Side-chain replacements in a minibinder against a Helcococcus metallo-endopeptidase

The target is an ImmA/IrrE family metallo-endopeptidase from Helcococcus.

Target sequence: MKWIDEILVGLVESVSNNVYEILNELNIYYFAVDPDNSVLKGNLAVYNRIGGFECIYYSNDIVNKEYVLAHEIGHAVLHTEESEIFYNPLLNKSKMEREADYFATKLLYNDYKIEDGIETTQQLANKLGIKEDFIKFIIEK

Starting binder, a 67-residue minibinder: MTEEERVEIQRKESLATLRALVVYFEREGDEHMYRAAKKLTETLSGGEISDAKSLKIVADPIAQMVQ

The two are predicted to dock like this:
Amino acid sequence: MKWIDEILVGLVESVSNNVYEILNELNIYYFAVDPDNSVLKGNLAVYNRIGGFECIYYSNDIVNKEYVLAHEIGHAVLHTEESEIFYNPLLNKSKMEREADYFATKLLYNDYKIEDGIETTQQLANKLGIKEDFIKFIIEK
Amino acid sequence: MTEEERVEIQRKESLATLRALVVYFEREGDEHMYRAAKKLTETLSGGEISDAKSLKIVADPIAQMVQ
């Protein structure tokens, strides 16, 4: 996904690869809510763009908060014509969700050095707290 | 009551809640939430958010977090 790589390079060079620094620079607000909060509609997170206000609601019981936030930043910068995008890792294979997962994985883990003792893609995925399917985004260049 | 009147009542109630939340987060020293509540107050005051669904999406979840 060459066009996403170009956006990632520009973002990291102008801001950083830290999701909280990116959110602050882009004026995207993020709120931890109860899993049953109606704003989530049963999903783990949602990105909203409403009248120039951009925000992320995420379930307060998520395991990899930085990944979820990076995924939602992906929607903010890649999918600018959408006003509401739900995240549920159990349900989707949509193009937009794959693009946001590519963005998040590369943002957080592009420079990750594989430690001694990690021998399989599943071991690496477990270490990083992401789906095994996404390991190819940082191995296959 | 018209839908426009209902939305305006909701907007005023959301603004009152957000103003209280600005004071609350300032006192708690929660800079992130303070900035969010301030930005929402500005956005609602300016009329950029003018329908009941959008007001609910933006204001209600934040108000619930202080309970």
């Amino acid at each position: 996904m060459k066009w996403i790589d170009e956006i990632l390079v520009g973002l990291v060079e102008s801001v950083s690869n830290n999701v909280y620094e990116i959110l602050n620079e882009l004026n995207i607000y993020y709120f931890a809510v109860d899993p049953d909060n109606s704003v989530l509609k049963g999903n783990l997170a949602v990105y909203n763009r409403i009248g120039g206000f951009e925000c992320i609601y995420y379930s307060n019981d998520i395991v990899n908060k930085e990944y979820v936030l990076a995924h939602e930043i992906g929607h903010a910068v890649l999918h600018t014509e959408e006003s509401e995008i739900f995240y549920n890792p159990l349900l989707n294979k949509s193009k937009m969700e794959r693009e946001a997962d590519y963005f998040a994985t590369k943002l957080l883990y592009n420079d990750y050095k594989i430690e001694d003792g990690i021998e399989t893609t599943q071991q690496l995925a477990n270490k990083l707290g992401i789906k095994e399917d996404f390991i190819k985004f940082i191995i296959e260049k | 009551m018209t839908e426009e009147e209902r939305v305006e009542i909701q907007r005023k109630e959301s603004l009152a809640t957000l103003r209280a939340l600005v004071v609350y987060f300032e006192r708690e020293g929660d800079e992130h939430m303070y900035r969010a509540a301030k930005k929402l107050t500005e956005t609602l005051s300016g009329g950029e958010i003018s329908d009941a669904k959008s007001l609910k999406i933006v204001a209600d979840p934040i108000a619930q977090m202080v309970q």

All structures and binding effects here were computed rather than measured, so they may be mistaken.

Assuming the binder acquired T43I+E48H+M65L, the complex was predicted to be less stable. Binder Met65 had rested against target Phe31 and Val33, while Glu48 only grazed the target and Thr43 had no lasting contact. The mutant could not be placed reliably, so its contacts were unknown. Branched leucine may have fitted less well than flexible methionine, but any of the three replacements could have been responsible.

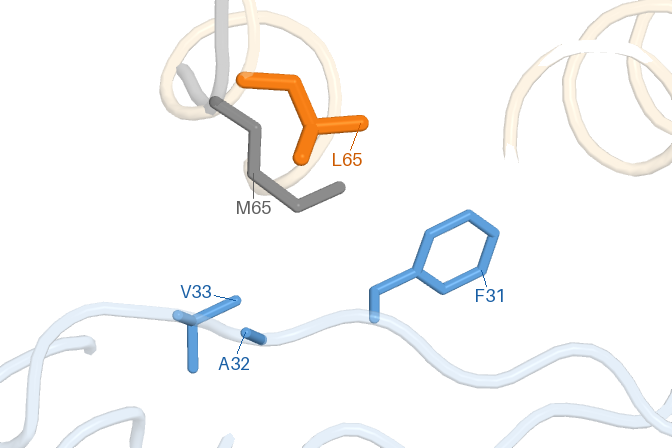
M65L near target Phe31, Ala32 and Val33, with the old side chain in gray, the new one in orange and target residues in blue. These views use one predicted model apiece and draw its polar contacts as dashes; the text follows the consensus of the predictions, so the two can differ.

Judged against the working design, still the starting sequence, the H32I+R35E+E48N mutant had a far looser predicted hold and no dependable pose. Binder His32 had lain against target Tyr29 and Tyr30 and hydrogen-bonded to the Tyr30 backbone, and Arg35 had bonded to target Asn24. Isoleucine has no polar side-chain atoms, and glutamate is shorter than arginine and opposite in charge, so both bonds were plausibly at risk.

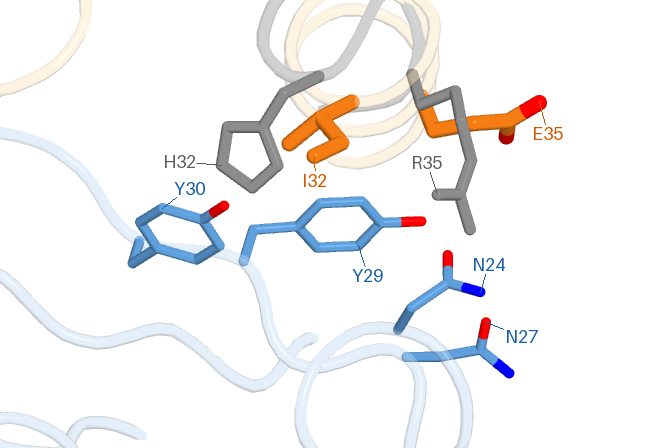
H32I and R35E beside target Asn24, Asn27, Tyr29 and Tyr30.

Introducing K39F+V58S greatly decreased the predicted affinity and left the binding mode uncertain. Binder Lys39 had lain along target Tyr29 and Phe53, and Val58 against Ile50 and Phe53. A rigid ring may not have followed the path of lysine's flexible chain, and serine offered little to a hydrophobic surface.

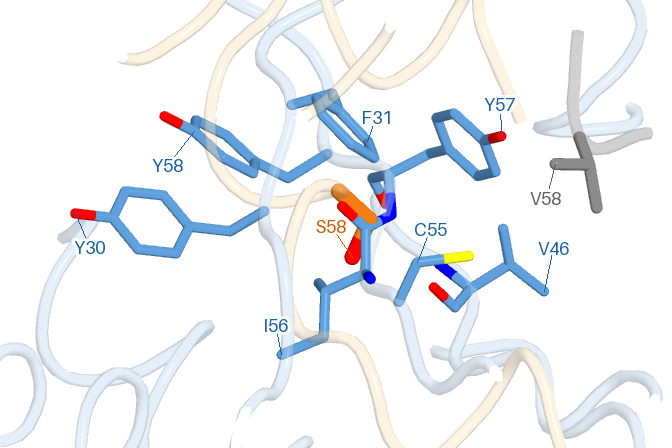
V58S, overlaid on the earlier pose, with target Phe31, Ile56 and Tyr57 among the residues drawn.

The predicted binding verdict for R35T+P61Y was much worsened. Binder Arg35 had reached target Asn24, and Pro61 had sat against target Val39 and Tyr57. With no trustworthy pose for the mutant, I could only infer that threonine was too short, tyrosine too bulky, or both.

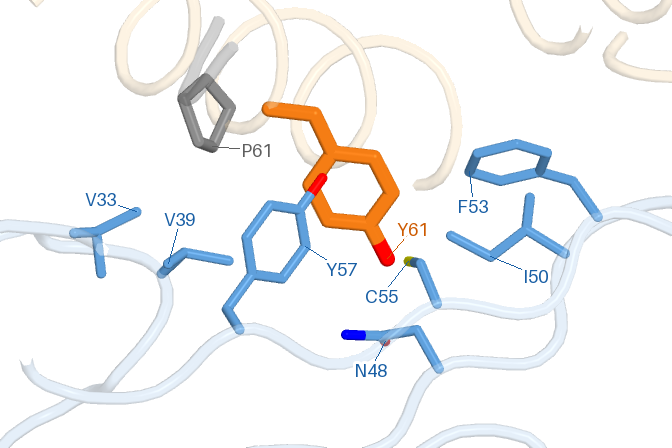
P61Y, superimposed on the earlier pose, near target Val39, Phe53 and Tyr57.

With M65Q alone, the complex was expected to be less stable, and its arrangement was unresolved. Glutamine is about as long as methionine but ends in a polar amide, which probably made it a poorer partner for target Phe31 and Val33.

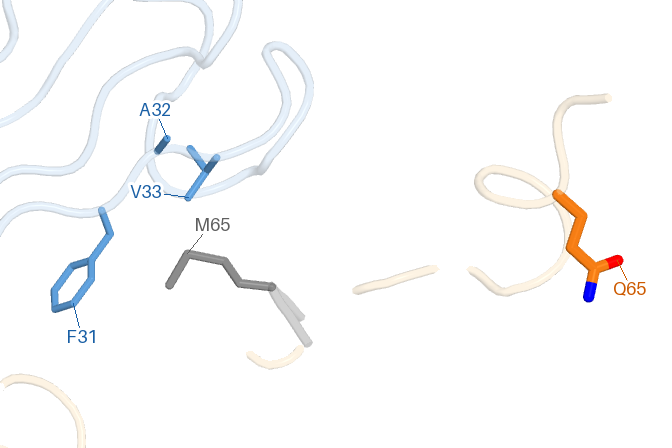
M65Q, placed on the earlier pose, beside target Phe31, Ala32 and Val33.

Compared with the working design, the D51L mutant had a looser modelled grip. Binder Asp51, in the third helix, had made no consistent contact with the target, and the mutant gave no reliable pose, so the contacts offered no explanation.

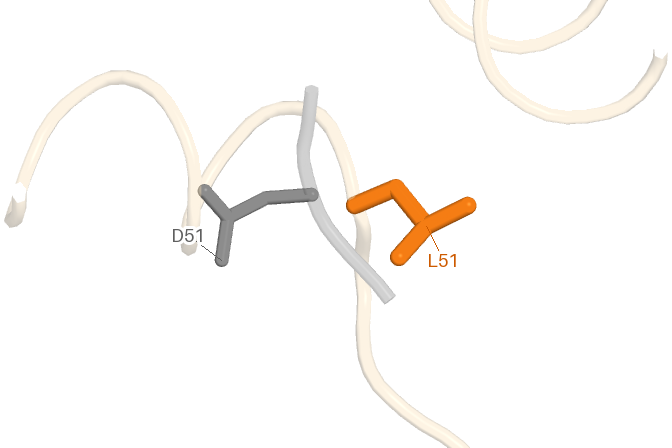
D51L, overlaid on the earlier pose, with no target residue near enough to draw.

Introducing E48D+Q64D lowered the computed affinity and left the docking in doubt. Binder Gln64 had hydrogen-bonded to target Asn37, and the shorter aspartate may have failed to reach it. Glu48 was shortened at the same time, so the blame could not be assigned.

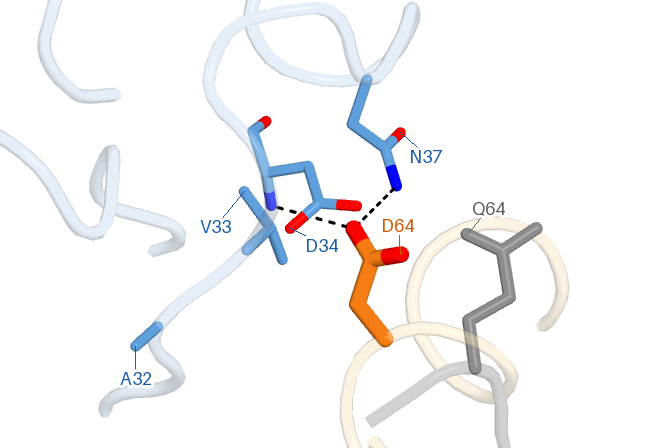
Q64D near target Val33, Asp34 and Asn37.

For E48L by itself, the predicted verdict was worsened binding. Binder Glu48 sat in the loop between the second and third helices and just brushed target Gly51 and Gly52. The mutant had no convincing pose, but glycines would have given leucine little to nestle against.

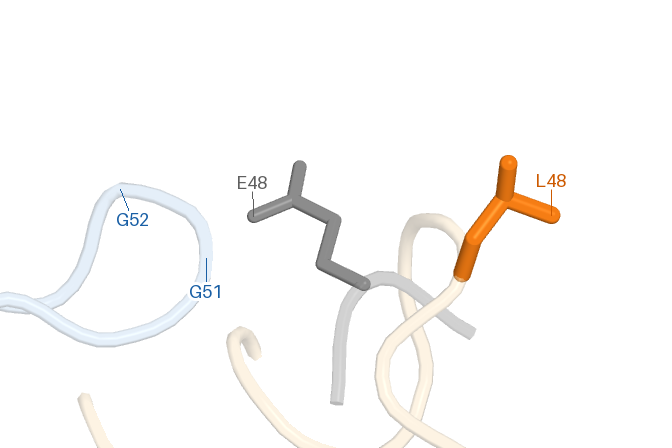
E48L, laid onto the earlier pose, beside target Gly51 and Gly52.

Once the binder carried A36Q, the complex was predicted to be far less stable, with no settled geometry. Binder Ala36 had pressed its methyl group against target Tyr29 and Phe31. The likely reading was that the second helix came too close to those rings to admit a longer, polar side chain.

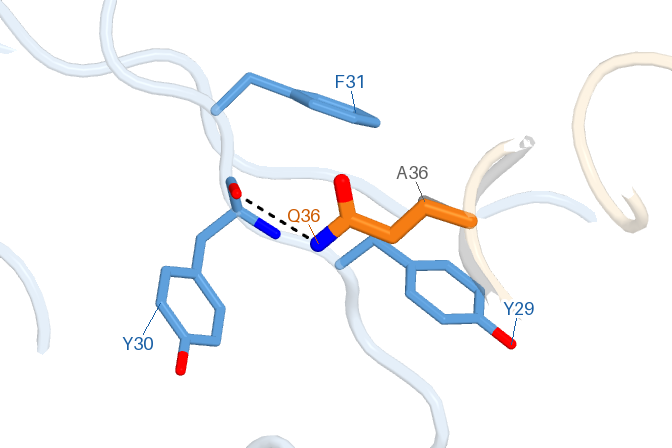
A36Q next to target Tyr29, Tyr30 and Phe31.

Against the working design, the E48Y mutant's predicted hold was looser, and its placement was uncertain. Tyrosine thus fared like leucine opposite target Gly51 and Gly52. Glutamate may simply have suited this binder loop, since its faint contact explained little.

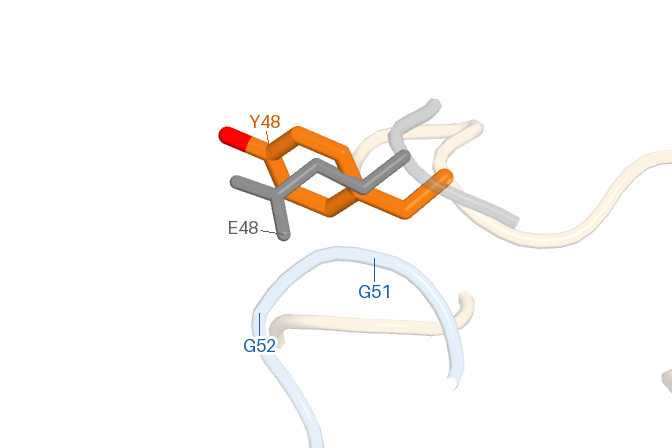
E48Y beside target Gly51 and Gly52.

Putting H32I+S54I into the binder sharply reduced its predicted affinity, and no credible pose emerged. Binder Ser54 had only skimmed target Ile50, whereas His32 had bonded to the backbone of target Tyr30. Both mutants containing Ile32 fared badly, suggesting that this bond mattered, although neither tested H32I alone.

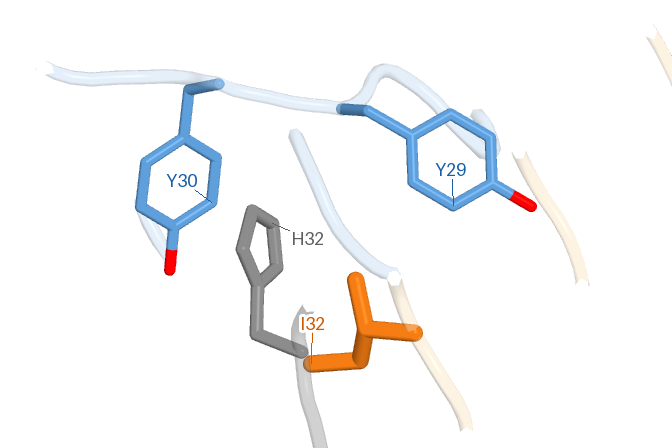
H32I near target Tyr29 and Tyr30.

The predicted verdict on H32N+T43L was greatly improved binding, and this mutant became the working design. Binder Asn32 kept the hydrogen bond to the target Tyr30 backbone and still leaned on that residue, though no longer on Tyr29. Leu43 reached target Gly52 and Phe53, where threonine had made no lasting contact. Preserving a polar anchor while extending the hydrophobic face was a plausible explanation, but neither replacement was tested separately.

Elsewhere, binder Ala36, Pro61 and Gln64 picked up target Phe53, Phe31 and Val33, respectively, and binder Lys53 was no longer near the like charge of target Lys41. Binder Val58 gave up its contact with Phe53 and its backbone hydrogen bond with target Tyr57.

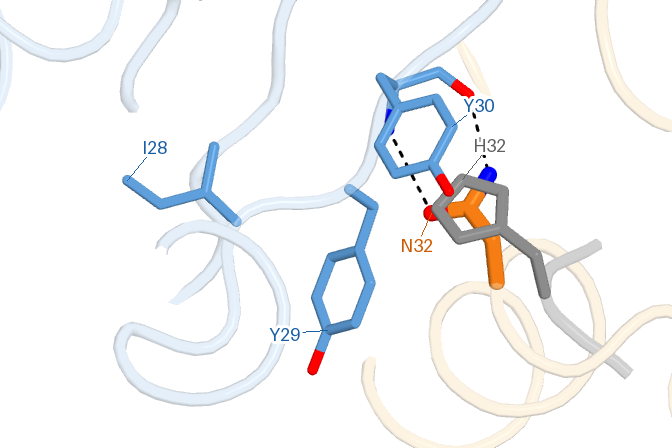
H32N beside target Ile28, Tyr29 and Tyr30.

Assuming this new working design acquired G46A+L55Y+P61V, the modelled complex was far less stable. Binder Val61 touched target Phe31 and Phe53 just as proline had, and positions 46 and 55 had no persistent target contact before or after. The contacts did not account for the loss.

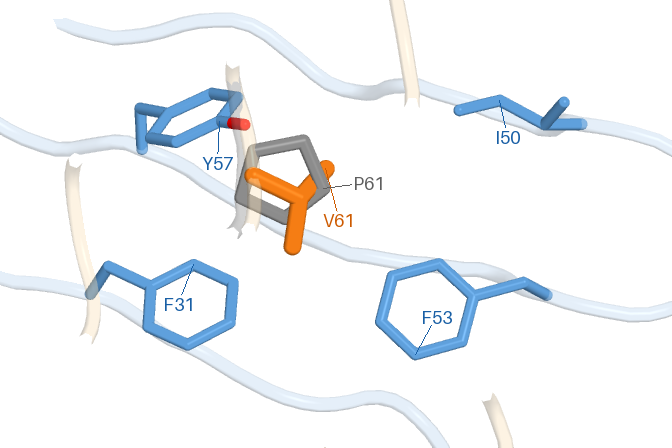
P61V among target Phe31, Ile50, Phe53 and Tyr57.

Judged against the working design, a fresh D51L mutant again had a looser predicted hold. Binder Leu51 made only glancing contact with target Ile50 and Gly51, perhaps too little to repay the exchange of a charged side chain for a greasy one.

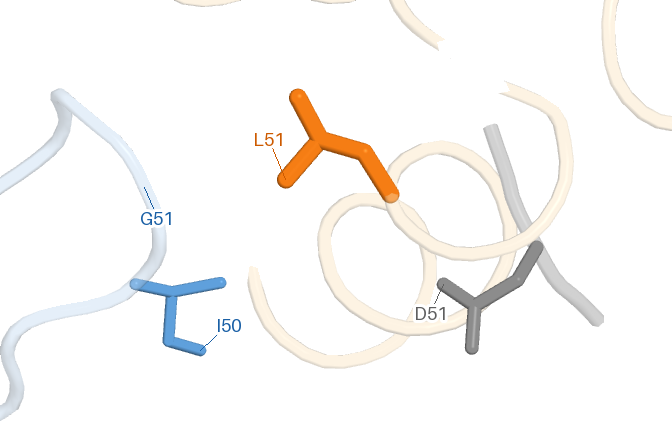
D51L near target Ile50 and Gly51, with the old binder laid onto the new pose.

Introducing S50D increased the predicted affinity, and the replacement was carried forward. Neither serine nor aspartate engaged the target, and binder Ala36 and Leu43 lost their contacts with target Phe53 and Gly52, respectively, so the interface did not explain the gain. Binder position 50 lay near the start of the third helix, where a negative charge can be stabilizing, which may have helped.

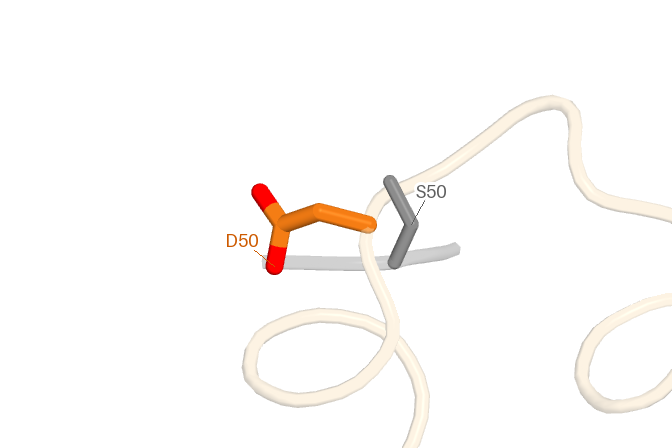
S50D, with no target residue close enough to show.

For L55Y, the computed verdict was worsened binding. Neither side chain held a contact with the target, although binder Ala36 regained target Phe53. The cause was unclear, but this replacement could have contributed to the loss with G46A+L55Y+P61V.

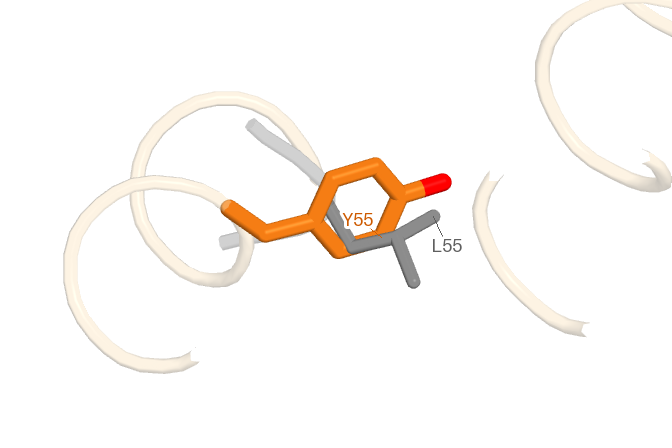
L55Y, with no target residue within drawing range.

With D51L+K56I+P61V added, the complex was predicted to be far more stable, and this became the working design. The binder shifted on the target. Its Leu51 now packed against target Ile50, Val61 met target Tyr57 where proline had met Phe53, and Ile56, like the lysine before it, had no regular target contact. Binder Leu55 also reached Ile50, Ala36 gained Phe31 and Leu43 recovered Gly52. In exchange, binder Ile57, Asp60 and Gln64 left target Ile50, Val39 and Val33, respectively.

D51L had lowered predicted binding twice alone, and P61V had been part of an unfavorable mutant, so their value seemed to depend on context. Removing a proline and changing the hydrophobic pattern may have let the third helix reseat, but no single replacement could be credited.

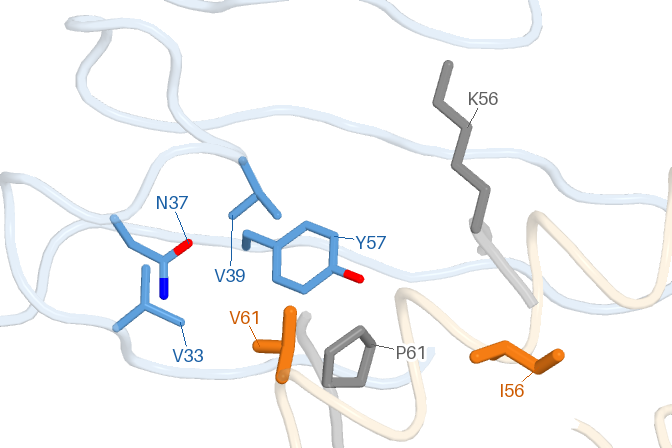
P61V and K56I with target Val33, Asn37, Val39 and Tyr57, the old binder being laid onto the new pose.

Relative to that working design, the R35K+A36F mutant had a much looser predicted hold and no reliable pose. Binder Arg35 had hydrogen-bonded to target Asn24, including its backbone, and to Asn27, while lying against Asn24 and Tyr29. Lysine kept the charge but lacked the broad guanidinium group suited to that network. Phe36 probably crowded target Tyr29 and Phe31, consistent with the A36Q result.

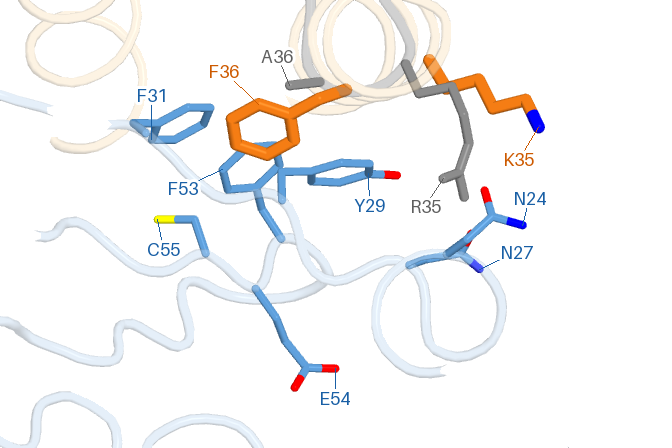
A36F and R35K, overlaid on the earlier pose, near target Asn24, Asn27, Tyr29, Phe31 and Phe53.

The best design overall therefore carried H32N+T43L+S50D+D51L+K56I+P61V. It was predicted to bind far better than the start, with a confidently modelled interface.

Final sequence: MTEEERVEIQRKESLATLRALVVYFEREGDENMYRAAKKLTELLSGGEIDLAKSLIIVADVIAQMVQ

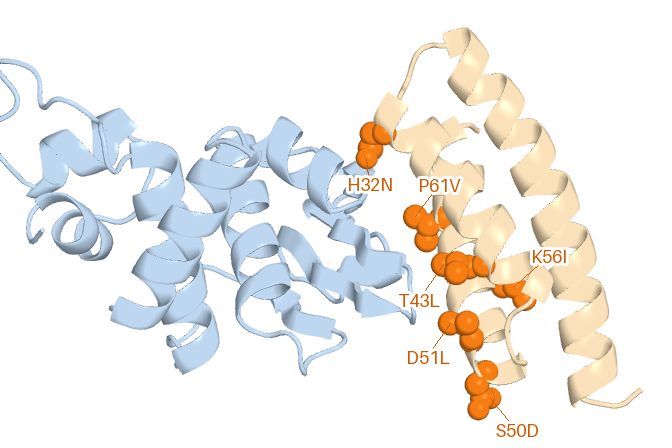
The whole final complex, with the target in pale blue, the binder in pale orange and side chains that differ from the start as orange spheres.

The predictions favored a binder that covered the target's strand residues Tyr29, Phe31, Phe53 and Tyr57, along with Ile50, using mostly aliphatic side chains. From the second helix, that meant Met33 on Phe31, a small Ala36 against Tyr29 and Phe31, the long chain of Lys39 on Tyr29 and Phe53, and Leu40 and Leu43 on Phe53. From the third, Leu51, Ser54 and Leu55 met Ile50, Val58 spanned Phe31 and Phe53, Val61 met Tyr57, and Ile62 and Met65 covered Phe31. The favored polar anchors were binder Asn32, bonded to the target Tyr30 backbone, and Arg35, bonded to target Asn24 and Asn27. Away from the interface, aspartate was preferred to serine at binder position 50.

The clearest things to avoid in the binder were glutamine, and probably other large residues, at 36, glutamine at 65, leucine or tyrosine at 48, and tyrosine at 55. Isoleucine at 32, serine at 58 and replacements of Arg35 also looked unfavorable, though they were only tested in combinations. Leucine at 51 was favored only together with Ile56 and Val61, in a pose that brought it firmly against target Ile50.